# A nanobody against a Litoreibacter sulfotransferase family protein

Target sequence: MRRAVQVTSKDHILKVMSLTRFHFVAGLPKSGARYFASLLAQNSRFCVSSDSPAHSVFCHLTEAWAQQDGPLSFVDASTRTALLRASMDAVHHGRAMDSVVFDNNPEWLPHMASLAELFPLSRFILLVRDPARIAAEMAQETGGAQTPAALMSDHGVIGKPVGCIQAALTSKAAERLLLIDYDRLLSDPERVMNAMYSFLGDVVFTHDFRALPPAAPRAQRMPMGLARRVAAIGDGTRRRIQKNDLPIWRRSSGSAATMLLPEAG

Starting nanobody, numbered sequentially along the chain: EVQLQESGGGLVQAGGSLRLSCAASGRTISSYGMGWFRQAPGKEREFVAEIGPFISRTYYADSVKGRFTISRDNAKNTVYLQMNSLKPEDTAVYYCAAKRSLFSLFSYWGQGTQVTVSS

The predicted pose of the binder on its target:
């Protein structure tokens, strides 16, 4: 018994000393999450992963516990929590011990409320952009194979992540969401990154912005008919994103005003 | 890679029901998003239904909501489309499709099965 207590004390200390801060990066398609991850990776204190197995492990574990009468259905809630936390640490074990981990994966979007409960200190950085511009880029890449209505629908490649973000903004995770407008990141990257550091409560780092893609001209361009269809359908979706009250910016006692300080919205 | 084979199509009277099956091989589909699309003669392929990977979120086209139900049986590596209250405008070739994640585009397609709804 005393030896087990001594091992337990050592294990507790090691868990506290190895506790990794996890932050999540996601967002809408064509909204710069991969490029934002490359900016984060410039900071040697950050470990940034874009292809980690973390999401797959999370989903396999949670599905295994949800299986009625499955071999793991008897695992209690506190043990499930401990296993999910441990799996995130294990996935990133090879990183520097004191690094801050950013896991970049749009598949996190449906899980933000659950992740906020699992990781109370975690933040969610969501890259967003005007859905009409996203649809325009996707239509050009596919030669118009997908209609703007299909893209913007609640089952579409744009509409689905919009719905997930809107759901998260009405959840307990809302105060831990930082929405970054990708066009603002491209036009004023230093200010956006400084606001991100303030949001995380982390030491500001001087980034190199020479690798950022140039801001796309407004007139580059959708076919005229496609632009009208996207504008008509996208107004509702655009209002859900652009009019999301940005509760992060308004709720945190005015200091959120320094987070993502878009001079023009 | 994932290979998909539809079955269960046929001729059915309006108001009737039909169940399509999509047998997957090559990979287990539990981690795949699965969907059904349809294409009527002279029209573009359109989305019908989708079931997400793992925790099974479902999505439906407005024209089929309340009438069609997508489901999966991971033990049989099979996806189903239950079609109730069928209408002549549901006549189409129905395709099963798969994608590697919830937010990716569908990249694996079956050969299609004909559904014909007579009035």
């Amino acid at each position: 018994m005393r030896r087990a207590v001594q091992v337990t004390s050592k294990d507790h200390i090691l868990k506290v000393m190895s506790l990794t801060r996890f932050h999540f990066v996601a967002g809408l398609p064509k909204s710069g999450a991969r490029y934002f991850a490359s900016l984060l990776a410039q900071n040697s204190r950050f470990c940034v992963s874009s292809d980690s197995p973390a999401h797959s492990v999370f989903c396999h574990l949670t599905e295994a516990w949800a299986q009625q009468d499955g071999p793991l259905s008897f695992v209690d809630a506190s043990t499930r929590t401990a296993l999910l936390r441990a799996s995130m640490d294990a996935v990133h074990h090879g990183r520097a011990m004191d690094s801050v981990v950013f896991d970049n994966n749009p598949e996190w979007l449906p899980h933000m409320a659950s992740l906020a409960e699992l990781f109370p200190l975690s933040r969610f950085i969501l890259l967003v952009r005007d859905p009409a511009r996203i649809a325009a880029e996707m239509a050009q890449e596919t030669g118009g194979a997908q209609t703007p209505a299909a893209l913007m629908s609640d089952h579409g490649v744009i509409g689905k992540p919009v719905g997930c973000i809107q759901a998260a903004l009405t959840s307990k995770a809302a105060e831990r969401l930082l929405l970054i407008d990708y066009d603002r990141l491209l036009s004023d990257p230093e200010r956006v990154m400084n606001a991100m550091y303030s949001f995380l409560g982390d030491v500001v780092f001087t980034h190199d912005f020479r690798a950022l893609p140039p801001a796309a001209p407004r007139a580059q361009r959708m076919p005229m008919g496609l632009a009208r269809r996207v504008a008509a359908i996208g107004d509702g979706t655009r209002r859900r994103i652009q009019k999301n009250d940005l509760p992060i910016w308004r709720r945190s006692s005015g200091s959120a005003a320094t987070m993502l300080l878009p001079e023009a919205g | 890679e994932v290979q998909l084979q539809e079955s269960g199509g046929g001729l059915v009277q309006a108001g009737g029901s039909l169940r399509l099956s999509c047998a997957a091989s090559g990979r287990t589909i539990s981690s795949y998003g699965m969907g059904w699309f349809r294409q009527a003669p002279g029209k573009e392929r359109e989305f019908v239904a989708e079931i997400g990977p793992f925790i099974s979120r479902t999505y439906y086209a407005d024209s089929v909501k309340g009438r069609f139900t997508i489901s999966r049986d991971n033990a049989k590596n099979t996806v189903y489309l239950q079609m109730n209250s069928l209408k002549p405008e549901d006549t189409a070739v129905y395709y099963c499709a798969a994608k590697r994640s919830l937010f990716s585009l569908f990249s694996y397609w079956g050969q299609g099965t004909q559904v014909t709804v007579s009035s």

All structures and binding effects described here came from computation rather than measurement.

## CDR3 and CDR2 around the target's Glu107 and Lys160

The Leu102→His change in CDR3 seemed to hurt predicted binding badly. Leu102 had rested against the target's Lys160, its backbone hydrogen-bonding to that lysine and to Glu107. The variant could not be placed reliably on the target, perhaps because a polar ring suited the lysine's hydrocarbon stem less well.

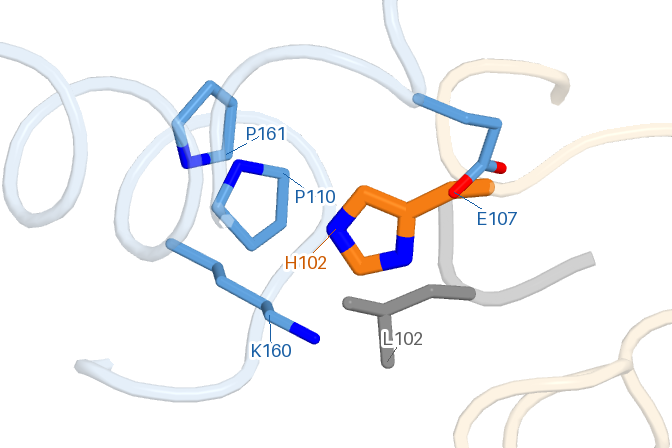
Leu102→His near the target's Glu107, Pro110, Lys160 and Pro161, with the old side chain gray, the new one orange and target residues blue. In every panel, a dashed line is a polar contact in that particular model; only those that persist from model to model count as bonds in the text.

Arg57→Lys with Ser101→Thr left the binder's modelled hold tighter than the starting design's. In CDR2, Arg57 had only grazed the target's Pro110 and Cys164, and lysine made no lasting contact. In CDR3, threonine kept serine's hydrogen bond and packing with the target's Glu107 while adding a methyl group. Neither substitution could be credited alone, and both entered the new reference, the best design so far.

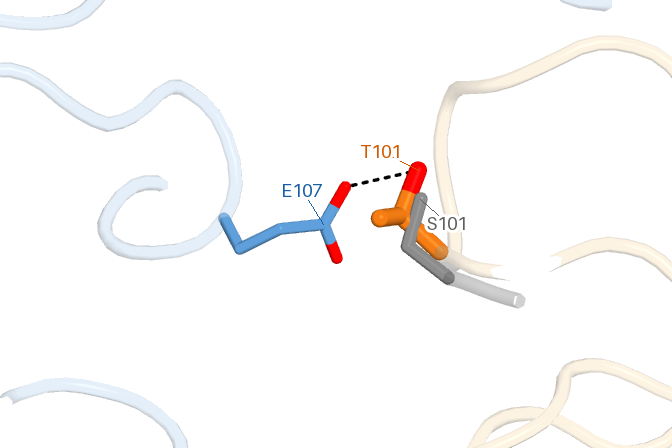
Ser101→Thr beside the target's Glu107.

The predicted outcome of Tyr59→His with Leu105→Tyr was a large loss of engagement. Tyr59 in CDR2 had lain against the target's His155 and Lys160, and Leu105 in CDR3 against its Val157. No dependable binding arrangement emerged, so the smaller ring at one site and the added bulk at the other both remained suspects.

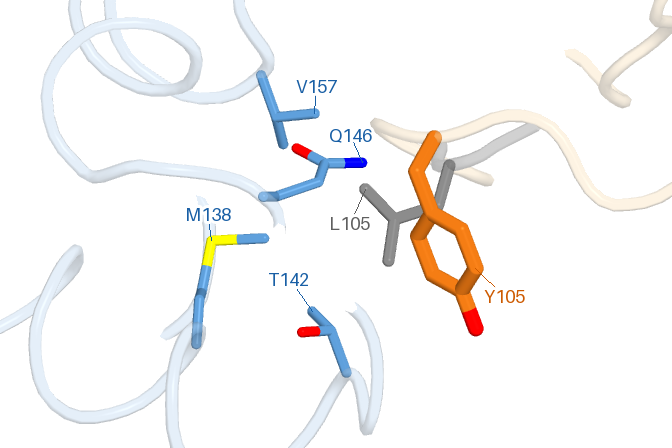
Leu105→Tyr, laid onto the earlier design's pose, near the target's Met138, Thr142, Gln146 and Val157.

After Glu50→Trp with Thr101→Glu, computed affinity was sharply reduced, and the binder's placement became uncertain. Tryptophan could not replace the salt bridge from Glu50 in CDR2 to the target's Lys160. Glutamate at 101 would also have set a negative charge beside the target's Glu107, where threonine had offered a hydrogen bond.

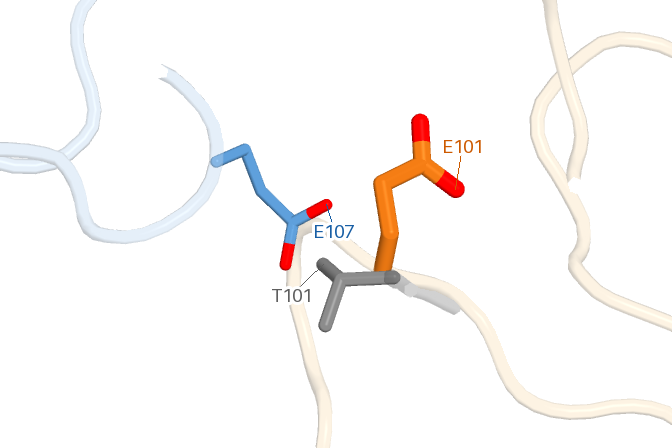
Thr101→Glu, laid onto the earlier design's pose, beside the target's Glu107.

## CDR3 and the target's Val157

It seemed that Lys99→Gly, Thr101→Ser and Leu105→Pro together left predicted affinity far lower, with no trustworthy model of the complex. Removing Lys99 should have eased repulsion from the target's Lys160, and serine at 101 had already bonded to its Glu107 in the starting design. Flexible glycine and rigid proline may instead have disturbed the shape of CDR3.

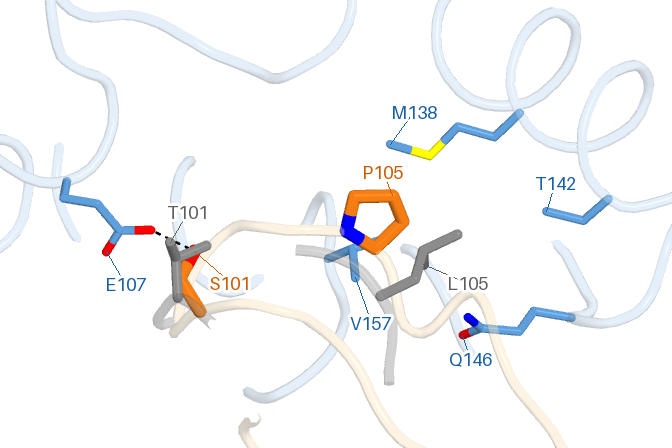
Leu105→Pro and Thr101→Ser near the target's Glu107, Met138, Thr142, Gln146 and Val157.

The form carrying Tyr59→Val, Thr101→Arg and Leu105→Gln was predicted to grip the target much less tightly. Arginine might have paired with the target's Glu107, but no convincing complex formed to show it. The variant also gave up the aromatic ring against the target's His155 and a nonpolar partner for its Val157, so the cost could not be assigned.

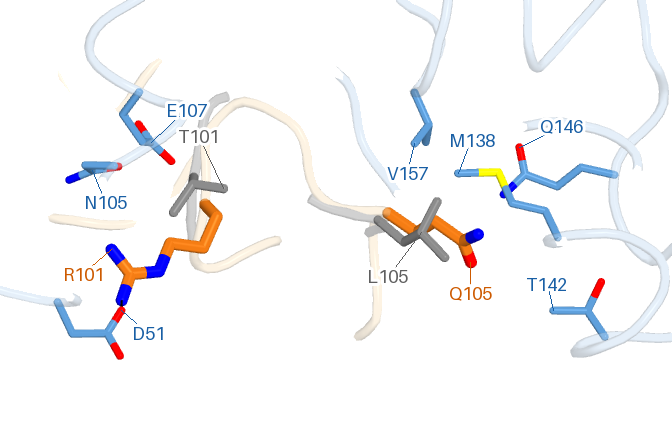
Leu105→Gln and Thr101→Arg near the target's Asp51, Asn105, Glu107, Met138, Thr142, Gln146 and Val157.

The Leu105→Met change seemed to help predicted binding, and it was carried into the reference. Leucine had packed against the target's Val157, whereas methionine only brushed Val157 and Gln146. These lighter contacts did not explain the gain, although a flexible, unbranched side chain may have been easier to accommodate.

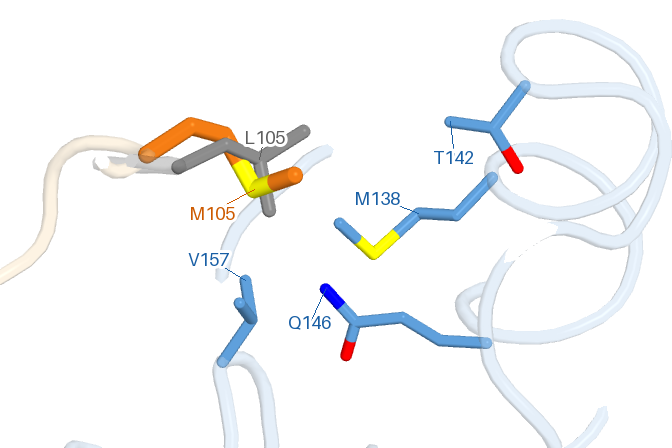
Leu105→Met near the target's Met138, Thr142, Gln146 and Val157.

## Aromatic residues of CDR3 and CDR2

Phe103→Arg left the modelled hold far looser than the reference's. This CDR3 phenylalanine had nestled among the target's Pro106, Glu107, Leu109, Pro110, Lys160, Pro161 and Cys164, mostly helical residues, with a backbone hydrogen bond to Glu107. The arginine variant found no reliable position, probably because this largely nonpolar pocket was a poor home for a charge.

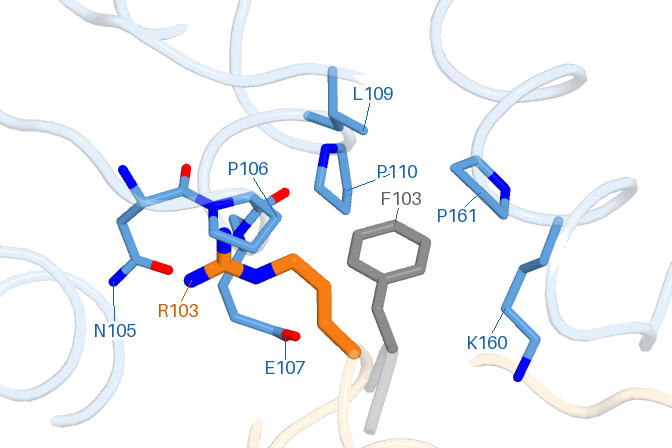
Phe103→Arg, laid onto the earlier design's pose, among the target's Asn105, Pro106, Glu107, Leu109, Pro110, Lys160 and Pro161.

The computed outcome of Tyr59→Gln was a large loss of engagement. Glutamine still packed on the target's His155 and made hydrogen bonds to Lys160 and the backbone of Asp154. Elsewhere, the binder's Met105 settled against the target's Thr142, Gln146 and Val157, while its Ile55 left the target's Glu63. The new bonds apparently could not replace tyrosine's broad face against His155 and Lys160.

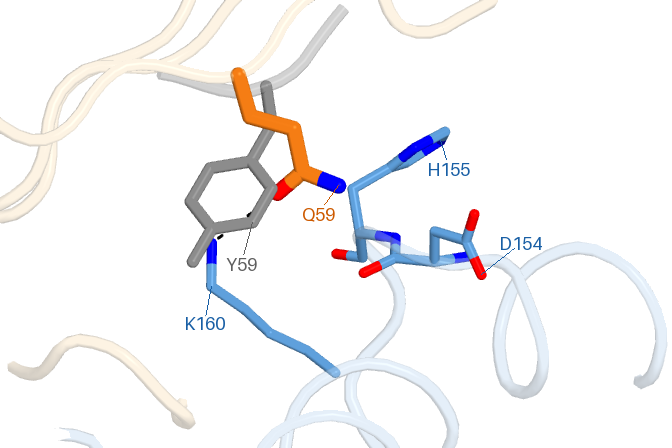
Tyr59→Gln beside the target's Asp154, His155 and Lys160.

After Tyr59→Leu, Lys99→Arg and Phe103→Trp, predicted affinity was greatly reduced. Leu59 touched the target's Asp154 and His155 but not Lys160. Arg99 bonded to the backbone of the target's His155 yet remained near the like charge of Lys160. Trp103 kept only Pro106 from the old pocket and reached the target's Gly27, Leu28 and Pro29. The whole binder shifted, gaining some contacts but parting Thr101 from the target's Glu107 and Phe54 from its Glu63. The larger ring may not have fitted, though it was not tested alone.

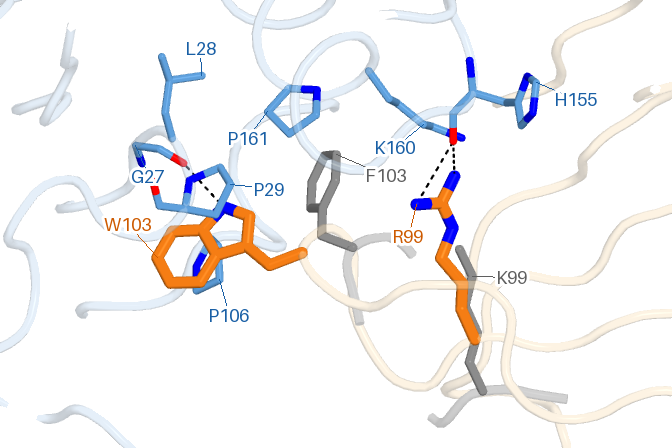
Phe103→Trp and Lys99→Arg near the target's Gly27, Leu28, Pro29, Pro106, His155, Lys160 and Pro161.

It appeared that Glu50→Asn with Phe103→Trp left computed affinity much lower, and no clear binding mode emerged. Neutral asparagine could not keep the salt bridge to the target's Lys160, and tryptophan again brought extra bulk to the pocket. Either could have been responsible.

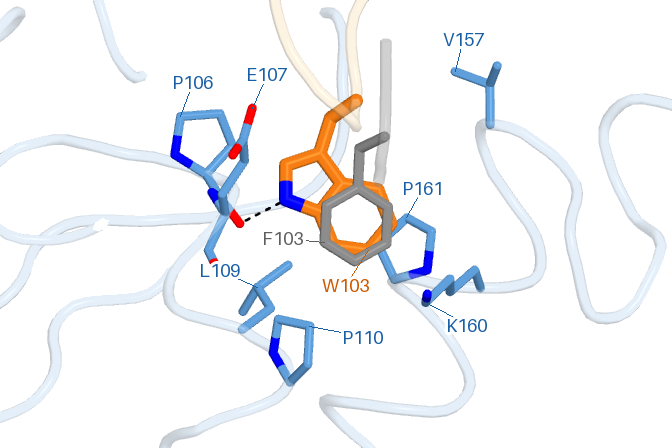
Phe103→Trp near the target's Pro106, Glu107, Leu109, Pro110, Val157, Lys160 and Pro161.

## Contacts with the target's His60, Glu107 and His155

The Phe54→Ile, Ile55→Asn and Leu102→Ile form was predicted to grip far less tightly. In CDR2, Phe54 had covered the target's helical Cys59, His60 and Glu63, and Ile55 had also met Glu63. The variant's position was unresolved. Reduced nonpolar cover on that helix could have mattered, as could branching close to the binder's backbone at 102, which had bonded to the target's Glu107.

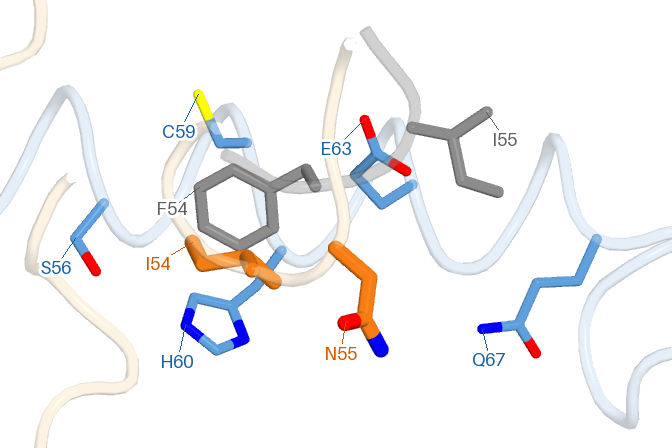
Phe54→Ile and Ile55→Asn near the target's Ser56, Cys59, His60, Glu63 and Gln67.

The Thr101→His change seemed to hurt predicted binding. Histidine still packed against the target's Glu107 but lacked threonine's hydrogen bond. This variant alone could not show whether the missing bond or the ring's shape was at fault.

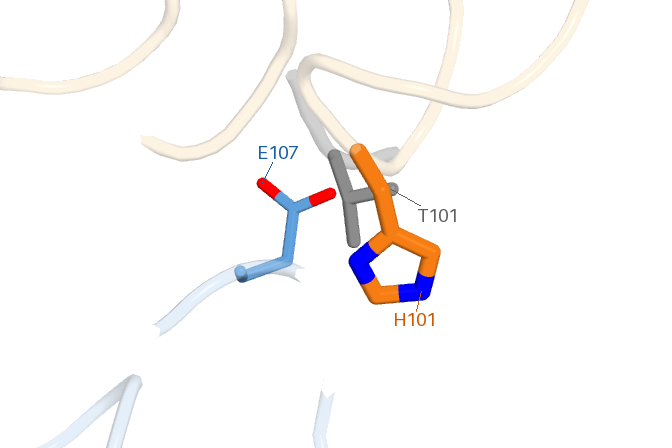
Thr101→His beside the target's Glu107.

Tyr59→Asp with Phe103→His left the modelled hold much looser than the reference's, without a credible bound arrangement. Aspartate replaced the ring against the target's His155 and Lys160 with a negative charge near its Asp154. Histidine offered the nonpolar pocket a smaller, more polar ring. Both plausibly weakened packing.

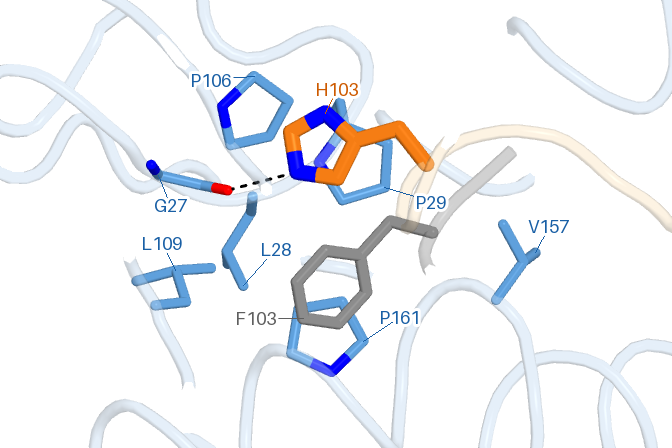
Phe103→His near the target's Gly27, Leu28, Pro29, Pro106, Leu109, Val157 and Pro161.

The predicted outcome of Ser31→Gly, Ile55→Ala and Tyr59→Thr was a severe loss of engagement, with the binder's position left in doubt. Ser31 in CDR1 had only skimmed the target's His60, while Ile55 had packed on its Glu63 and Tyr59 on its His155 and Lys160. All three side chains shrank, but the earlier glutamine result made tyrosine's removal a likely contributor.

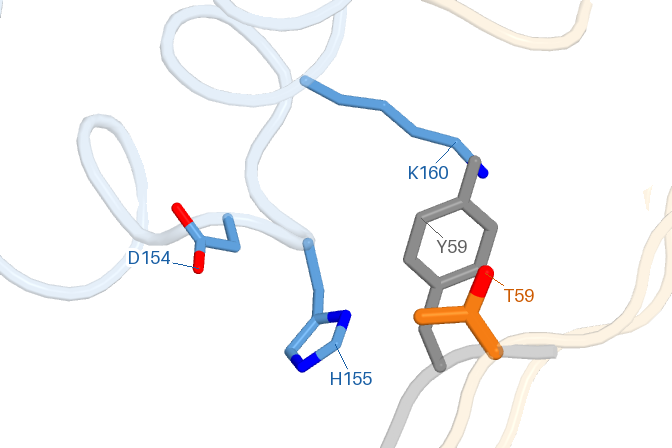
Tyr59→Thr beside the target's Asp154, His155 and Lys160.

After Ser31→Thr, Lys57→Ile and Thr101→Leu, computed affinity improved, and this variant became the reference. Thr31 packed against the target's His60, while Ile57, like lysine, made no persistent contact. Leu101 lost the hydrogen bond to the target's Glu107 but kept the packing, suggesting that the bond was dispensable and histidine had fitted poorly. The binder's Tyr59 and Leu102 gained contact with the target's Asp154 and Pro110, respectively, while Ile55 left Glu63. No single substitution could claim the gain.

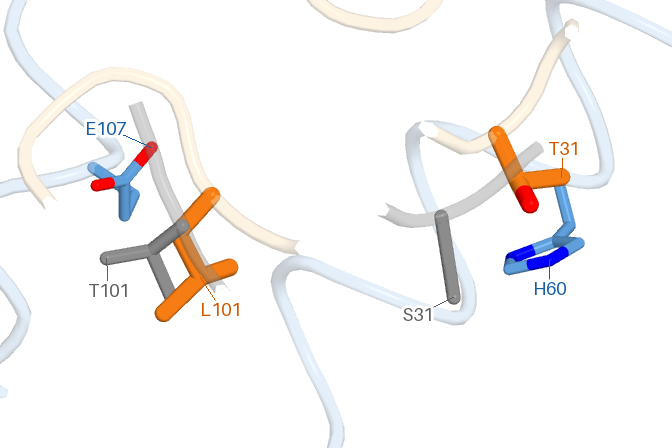
Thr101→Leu and Ser31→Thr beside the target's Glu107 and His60.

## The whole interface

The best design carried Ser31→Thr, Arg57→Ile, Ser101→Leu and Leu105→Met. It was predicted to bind far better than the start, with moderate confidence in its modelled interface.

Final sequence: EVQLQESGGGLVQAGGSLRLSCAASGRTISTYGMGWFRQAPGKEREFVAEIGPFISITYYADSVKGRFTISRDNAKNTVYLQMNSLKPEDTAVYYCAAKRLLFSMFSYWGQGTQVTVSS

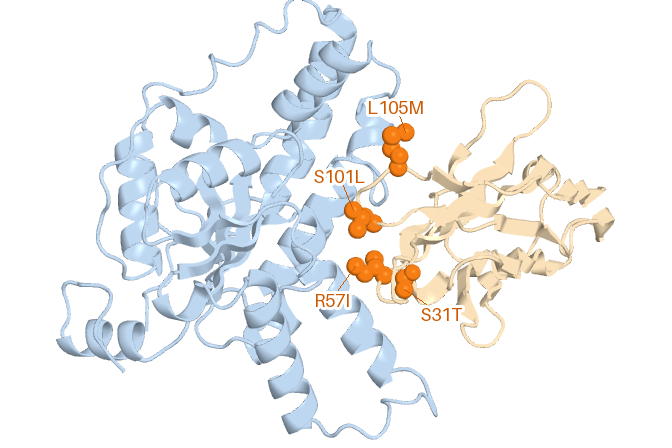
The final complex, with the target pale blue, the binder pale orange and side chains that differ from the start as orange spheres.

The predictions favored a binder with Phe103 in the pocket around the target's Leu109 and Pro161, Leu102 against Pro110 and Lys160, and Tyr59 across Asp154, His155 and Lys160. Single substitutions at each of these binder positions were costly. With less direct evidence, they favored keeping Glu50 paired with the target's Lys160, and Phe54 and Thr31 against its His60 helix. The framework added Phe47 against the target's His155 and a salt bridge from Lys65 to its Asp154, both untested.

There was room for threonine or leucine at binder position 101, and methionine was preferred to leucine at 105. The predictions argued against histidine at 101 or 102, charged, polar or larger replacements for Phe103, and trading Tyr59's ring for extra hydrogen bonds.